# Side-chain swaps in a minibinder against a DUF2141 domain-containing protein

Our target was a DUF2141 domain-containing protein from Alteromonadaceae: MKTHLITALTTLYCIGAQAANIEITFTDMNNLSGELYVAVYNSEDAFSKKRAMQSQIVSVYKKDQKVILADVPAGEYSVMVFQDLDGNHQLNTNMLGIPTEPYGFSTNPRLMGPPTFGAIRFPVTEELVAISINME

The starting binder was this: NNNRIVGGATQEIFRRFHITFRKFFRRRFIRMLKKKGVPQSIIRIFERIVATDDDSGDKELFRIIMALLQ

Predicted starting complex, target first:
Amino acid sequence: MKTHLITALTTLYCIGAQAANIEITFTDMNNLSGELYVAVYNSEDAFSKKRAMQSQIVSVYKKDQKVILADVPAGEYSVMVFQDLDGNHQLNTNMLGIPTEPYGFSTNPRLMGPPTFGAIRFPVTEELVAISINME
Amino acid sequence: NNNRIVGGATQEIFRRFHITFRKFFRRRFIRMLKKKGVPQSIIRIFERIVATDDDSGDKELFRIIMALLQ
């Protein structure tokens, strides 16, 4: 009796919750200073509300820098990143509003308009998913 | 490698980052419309939308305009 109850509770708990690791490699980094500000979204609603499920700040020390998102549920994800070169905790722009610090998005899309969750989302369906984000 | 997972105080930094990108890409899209000779009356409608801090409808409006430009 106890074994069946534990199995039933474990099954309910695990519906929609598989553990996975996401490995992100940041490529085309031509400045090895500052910090990467990495925001991860797990739904269109979270993206629209600008509430990251996880955020990481990562010191830059090499080309092809990696970040690991450990032990996350299976599902669909999107990632936005910028490199804060001067330590002011924001993405700098010039007077035309054009970013002057590197940035990137999952799936490396050619965006015609503002990024959306759907335009940059990728599936996480296995224990390890590896993606690359090309810094612009 | 000292990655840190950060909490609520840095959510504001990422919210501002999000807003900055929405403004940048909206303005870039407007510049593209001007370069393609889209009528000023249509551009004025889009400029009013760009002035908002709301991203609801952005993807739908983008799709509609891209379809009209094809």
């Amino acid at each position: 009796m106890k074994t069946h109850l534990i199995t039933a509770l474990t099954t309910l708990y695990c519906i929609g919750a598989q553990a996975a690791n996401i490995e992100i490699t940041f490529t085309d980094m031509n400045n090895l200073s500052g910090e990467l500000y990495v925001a991860v979204y797990n739904s269109e609603d979270a993206f629209s509300k600008k509430r990251a499920m996880q955020s990481q700040i990562v010191s830059v020390y090499k080309k092809d820098q990696k970040v690991i998102l450990a032990d996350v549920p299976a599902g669909e994800y999107s990632v936005m990143v910028f490199q804060d070169l001067d330590g002011n905790h924001q993405l700098n722009t010039n007077m035309l509003g054009i970013p002057t610090e590197p940035y990137g998005f999952s799936t490396n899309p050619r965006l015609m308009g503002p990024p959306t969750f759907g335009a940059i989302r990728f599936p996480v369906t296995e224990e390890l998913v590896a993606i690359s984000i090309n810094m612009e | 490698n000292n990655n840190r997972i950060v909490g609520g105080a840095t959510q504001e930094i990422f919210r501002r980052f999000h807003i900055t990108f929405r403004k940048f890409f909206r303005r870039r899209f407007i510049r593209m419309l001007k370069k393609k000779g889209v009528p000023q009356s249509i551009i004025r409608i889009f400029e009013r939308i760009v002035a908002t801090d709301d991203d609801s409808g952005d993807k739908e409006l983008f799709r509609i305009i891209m379809a009209l430009l094809q």

Every structure here, and every verdict on whether binding rose, fell or held, was computed rather than measured.

## R4N/F29L

The short version for R4N/F29L: predicted binding improved. In the binder's opening loop, R4 had rested against target I57 and shared a backbone hydrogen bond with it, whereas N4 only grazed target M53. Nearby, binder N3 and I5 lost contacts while V6 and Q11 gained some. In helix 1, F29 had brushed target M112, and the smaller leucine had no steady partner.

This variant alone could not divide the credit. Both swaps entered the parent sequence, by which I mean the best design so far, the basis for the next comparison.

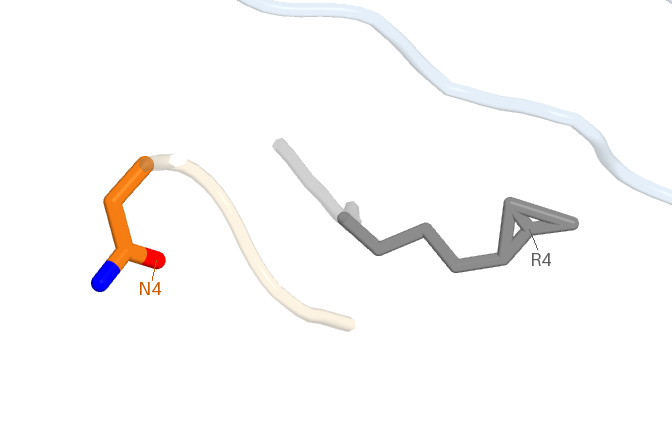
R4N with the old binder laid onto the new pose, the old side chain gray and the new one orange; target residues, blue in close-ups, are too distant to appear. The close-ups each come from a single predicted structure, whose polar contacts are dashed; the text goes by what most predictions agree on, which may be fewer bonds.

## F21I

The computed change in binding for F21I was an increase. In helix 1, F21 had sat against target L91, Y103 and F105. Isoleucine kept those partners and added target M80 and P115, while binder F17 and F25 both reached target Y103. I would infer that a smaller hydrophobic side chain let its neighbors settle more snugly against this nonpolar surface. The swap was kept.

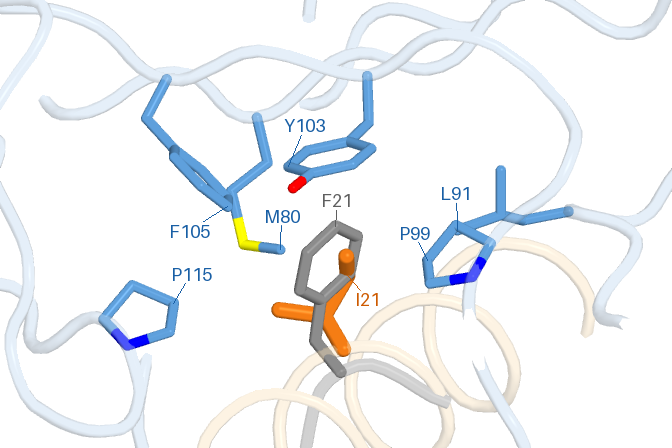
F21I among target M80, L91, P99, Y103, F105 and P115.

## F14L/F17Y

The way I see it, F14L/F17Y was a non-event for predicted binding. In helix 1, L14 held on to target Y37 and A39 but lost the ring's contacts with V38 and S55. Binder Y17 kept all the partners of F17 and added a hydrogen bond to the backbone of target V81. Each swap may have been harmless, or a loss may have offset a gain. The parent sequence stayed as it was.

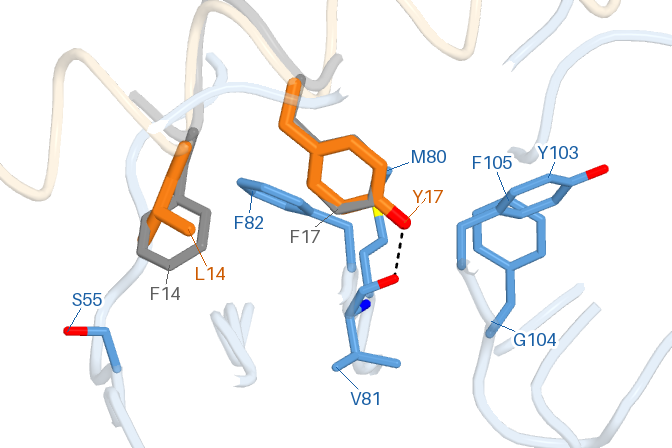
F14L/F17Y with target S55, M80, V81, F82, Y103, G104 and F105.

## F17I

In the presence of F17I, modelled binding appeared diminished. Binder F17 had spanned target M80, V81, F82, L91 and Y103, but isoleucine reached only F82 and L91. The hydrogen bond from binder H18 to target Y41 also disappeared. A short side chain that branches close to the backbone probably could not fill the space the ring had occupied, and the swap was dropped.

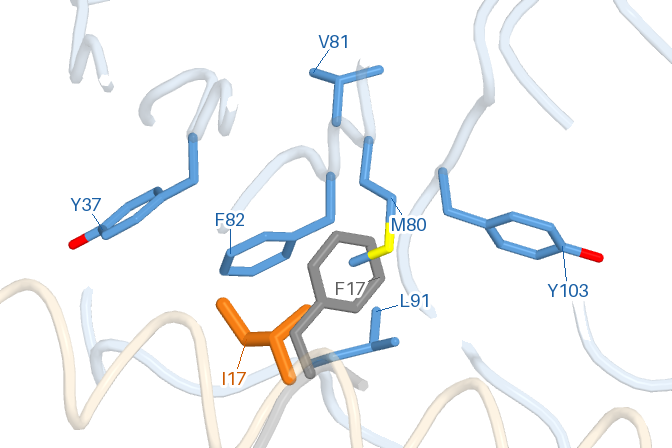
F17I with target Y37, M80, V81, F82, L91 and Y103.

## R28V

In short, R28V likely left binding unchanged, according to the prediction. From helix 1, R28 had donated a hydrogen bond to the backbone of target L111. The valine side chain could not do that and only skimmed target L111 and M112, which suggested that the bond was dispensable. The parent sequence kept its arginine.

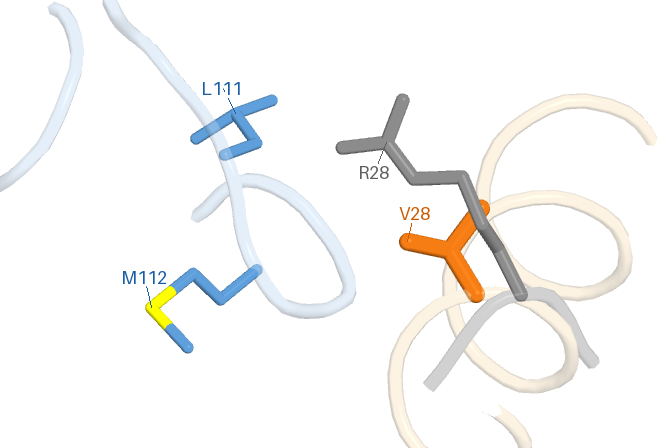
R28V beside target L111 and M112.

## M32V

For M32V, the predicted change in binding was essentially none. Binder M32, further along helix 1, had leaned on target M112, and the shorter valine hardly reached it. That contact between two methionines seemed to contribute little, perhaps because binder F62 and M66 also covered the same target residue. The swap was not carried forward.

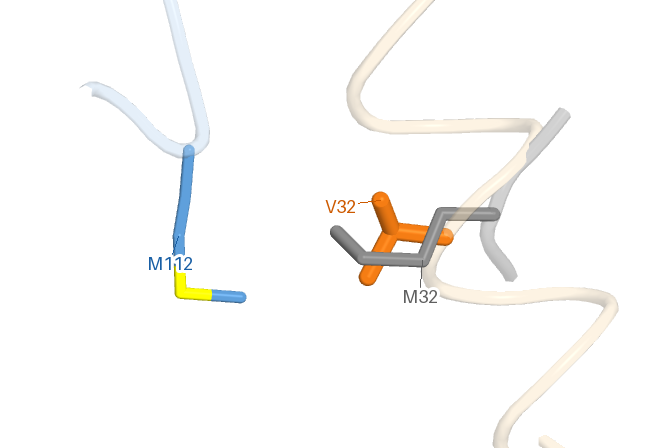
M32V beside target M112.

## D58W

As I read it, D58W was a gain for predicted binding. In helix 3, D58 had only brushed target P114. The tryptophan made no consistent contact with the target, and binder F25 lost touch with target Y103, so the contacts did not explain the result. W58 joined the parent sequence.

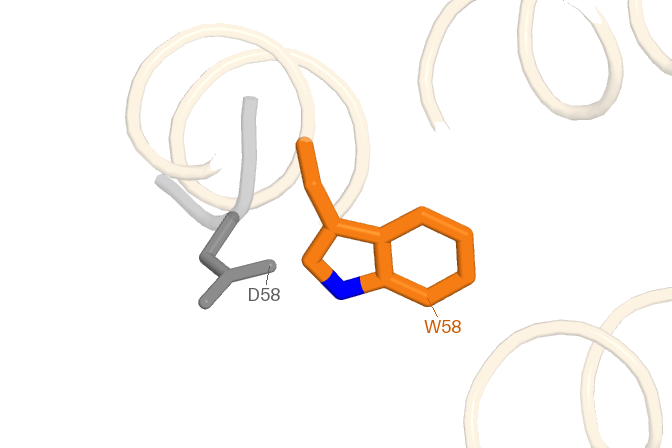
D58W with the old binder laid onto the new pose and no target residue near enough to draw.

## F14K/F25R

With F14K/F25R present, predicted binding appeared greatly diminished. In the parent sequence, F14 had covered target Y37, V38, A39 and S55, while F25 had lain against target F105, L111, G113, P114 and P115. The variant could not be placed reliably on the target, so I have no new contacts to describe.

Putting positive charges on two largely nonpolar patches probably removed much of the grip of helix 1, though I could not say which swap cost more. Both were discarded.

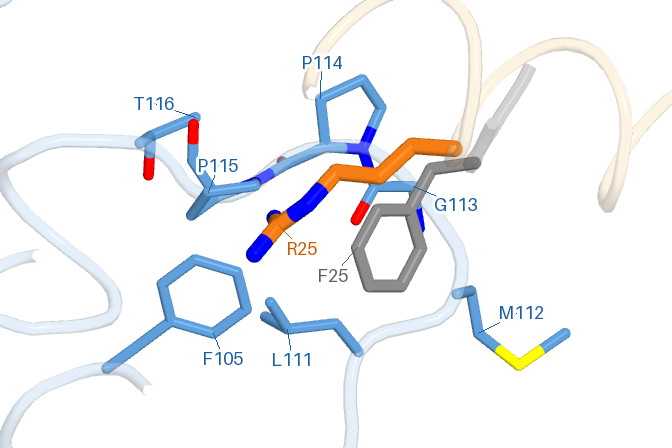
F25R with the variant laid onto the earlier design's pose, showing target F105 and L111 through T116.

## R28F

The short version for R28F: likely worse binding, as computed. The binder again gave up its hydrogen bond to the backbone of target L111, and the ring made only glancing contact with that residue. Recall that valine had lost the same bond without penalty. The trouble may therefore have been a bulky ring with little to rest on. Binder W58 picked up target P114, but R28 stayed in the parent sequence.

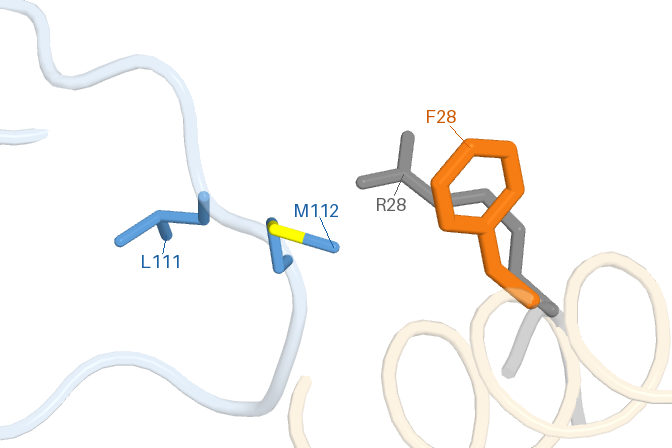
R28F beside target L111 and M112.

## R26F

The predicted change in binding for R26F was a large increase. Both side chains at this helix 1 position lay against target P114, but a flat aromatic face is a natural partner for a proline ring. The surroundings changed too. Binder W58 settled onto target P114 and T116, binder loop residue D55 formed a salt bridge with target K50, and binder R22 no longer held its positive charge close to that lysine.

Better packing around the proline and more favorable charge pairing may both have contributed. The swap was adopted.

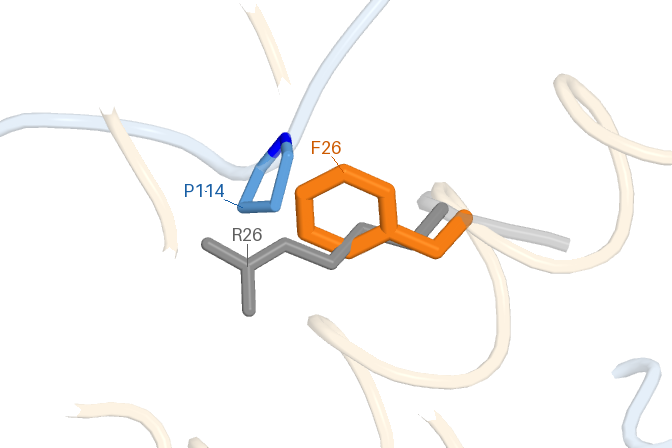
R26F beside target P114.

## F26W

To my eye, F26W was a heavy loss for predicted binding. Tryptophan still met target P114, but two salt bridges vanished, from binder D55 to target K50 and from binder K59 to target E44. Binder F62 also left target G113. New contacts for binder I21 and F25 did not compensate. The larger ring plausibly nudged helix 3 and the preceding loop out of position, and F26 remained.

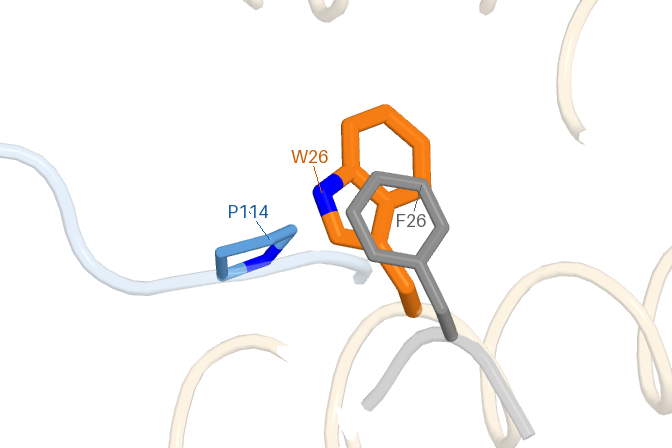
F26W beside target P114.

## H18L

In the presence of H18L, computed binding appeared unaffected. In helix 1, H18 had nestled among target Y41, F47, K50 and M80, with a hydrogen bond to Y41. Leucine lost the bond but kept all those neighbors, and binder R22 gained a hydrogen bond to the backbone of target F47. Filling this space may have mattered more than the histidine's polarity. The parent sequence was unchanged.

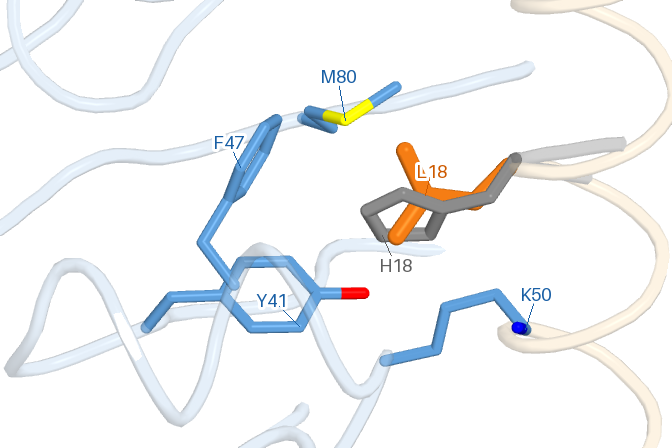
H18L among target Y41, F47, K50 and M80.

## F17L/M32L

Briefly, the prediction for F17L/M32L was no real change in binding. Binder L17 kept target M80, F82 and L91 while losing V81 and Y103. Binder L32 scarcely reached target M112, but binder L29 came into contact with it.

Compare that with isoleucine at position 17, which had lost target M80 as well and fared worse. Leucine may have had the better shape for this site, although the second swap and the newer parent sequence blurred the comparison. Neither swap was kept.

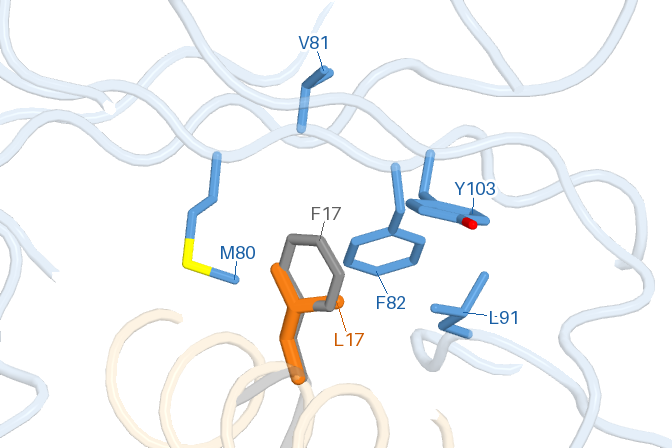
F17L with target M80, V81, F82, L91 and Y103.

## R48E/W58D

For R48E/W58D, the computed change in binding was negligible. Position 48, in helix 2, had no stable target contact with either charge. Returning binder position 58 to aspartate removed the contacts with target P114 and T116, while binder L29 gained target M112.

Tryptophan had helped earlier, so its benefit may have faded once F26 was present, or R48E may have masked the loss. The parent sequence retained R48 and W58.

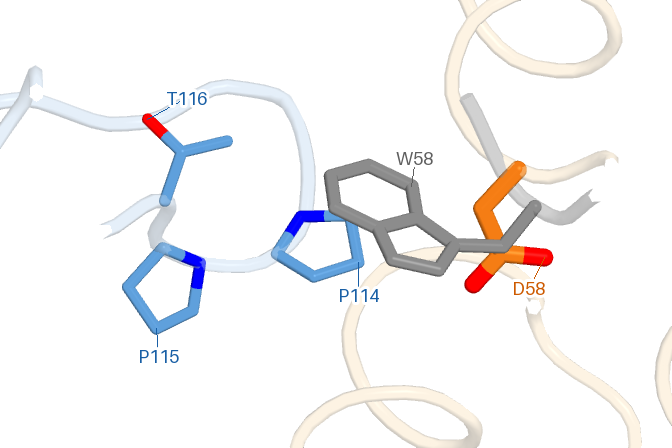
W58D with target P114, P115 and T116.

## K59R

The way I see it, K59R made no real difference to predicted binding. From helix 3, arginine formed the same salt bridge with target E44 that lysine had, so either positive side chain seemed to serve. Binder R22 again came near the like charge of target K50, without an evident net cost. K59 stayed.

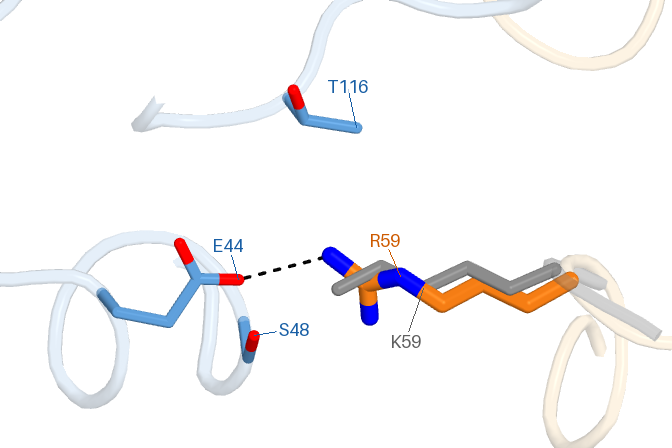
K59R with target E44, S48 and T116.

## L29F

With L29F in place, modelled binding appeared weaker. Leucine and phenylalanine both only grazed target M112, and binder F25 even regained target Y103, so the contacts offered no clear explanation. The ring may have fitted less well within the binder itself. This reversal did isolate one half of R4N/F29L, and it supported a role for the leucine, which was retained.

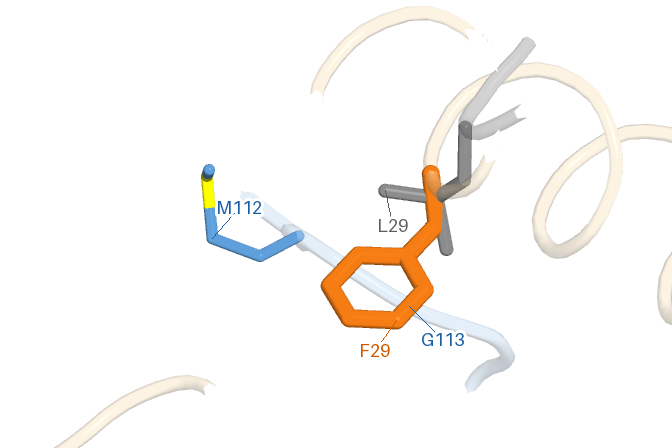
L29F beside target M112 and G113.

## R22I

The short version for R22I: no change in expected binding. In helix 1, both arginine and isoleucine rested on target P114. That contact presumably relied on the hydrocarbon part of the side chain and had no need for the charge. The parent sequence kept R22.

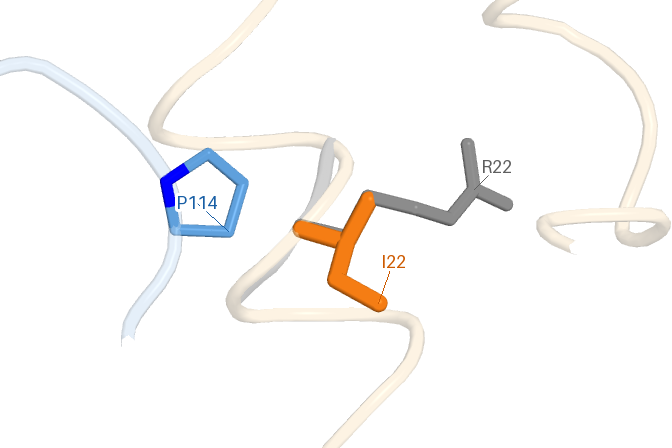
R22I beside target P114.

## F25L

The predicted change in binding for F25L was about nil. Binder F25 had touched target F105 and the whole loop stretch from L111 to P115, whereas leucine kept only L111 and G113. Binder I21 also lost target P115, while binder L29 gained target M112. A smaller hydrophobic residue apparently sufficed, despite the thinner packing. The swap was not taken up.

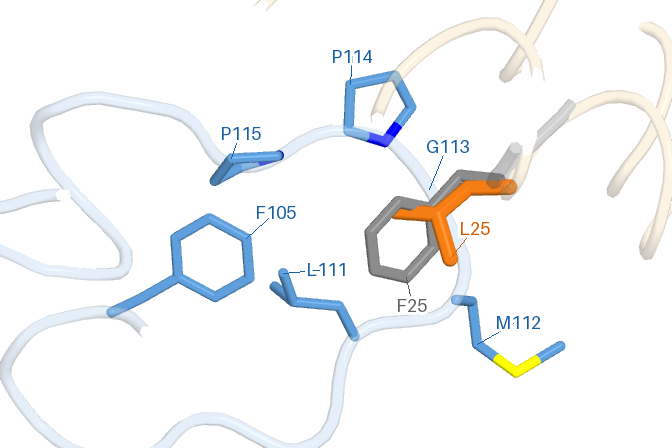
F25L with target F105 and L111 through P115.

## F17D

As I see it, F17D was a major loss for predicted binding. Aspartate kept target F82 and L91, added Q90 and formed a hydrogen bond to the L91 backbone, but it abandoned target M80, V81 and Y103. Like isoleucine, it fell short of M80, and it also brought a charge into a hydrophobic site. One hydrogen bond probably could not repay the cost of stripping water from that carboxylate. The swap was rejected.

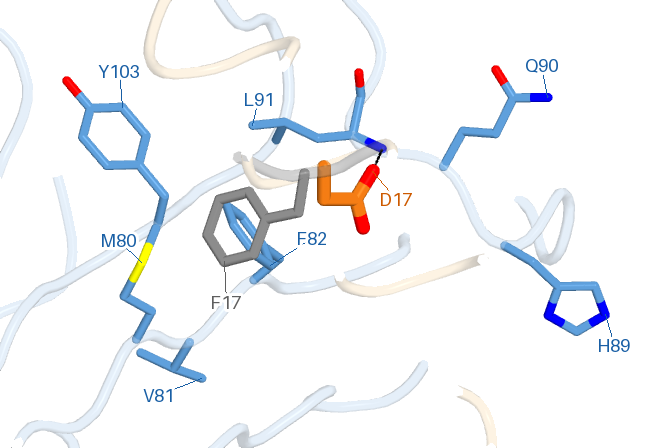
F17D with target M80, V81, F82, H89, Q90, L91 and Y103.

## R4N/F21I/R26F/F29L/D58W

The best design overall carried these five swaps, and its predicted binding was far better than that of the start, with a confidently modelled interface.

Its sequence was this: NNNNIVGGATQEIFRRFHITIRKFFFRRLIRMLKKKGVPQSIIRIFERIVATDDDSGWKELFRIIMALLQ

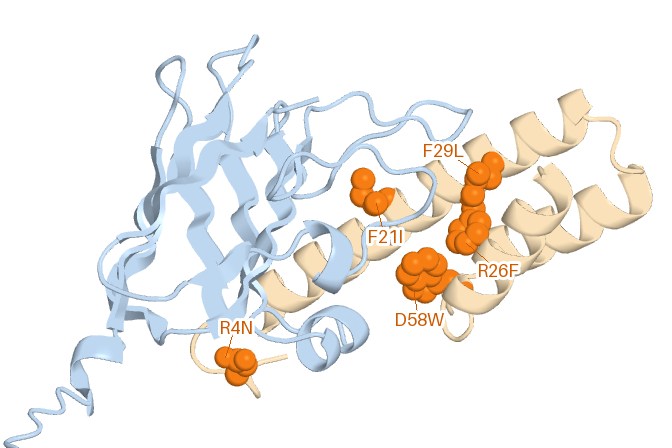
The whole final complex, with the target pale blue, the binder pale orange and the side chains that differ from the start as orange spheres.

So what did this target want from a binder? The predictions favored a largely hydrophobic face on helix 1, laid across the target's strands and adjoining loops. Binder position 17, against target M80, F82 and L91, suited phenylalanine, with tyrosine and leucine tolerated in paired swaps. Position 21 did better with isoleucine than with phenylalanine. Binder F14, H18 and F25 extended this face, and each could give way to leucine, though F14L was seen only alongside F17Y.

At the target loop around M112 and P114, the predictions favored phenylalanine at binder position 26 and leucine at 29, while tryptophan at 58 helped in one setting and seemed dispensable in another. The best design also paired binder D55 with target K50, and a positive residue at binder position 59 with target E44. Binder positions 22, 28 and 32 accepted smaller aliphatic side chains.

The predictions argued against charge on the hydrophobic face, whether aspartate at 17 or lysine and arginine together at 14 and 25. They also disfavored isoleucine at 17, tryptophan at 26, and phenylalanine at 28 or 29. Being hydrophobic was not enough in these models: each side chain also needed the size and shape to suit its site.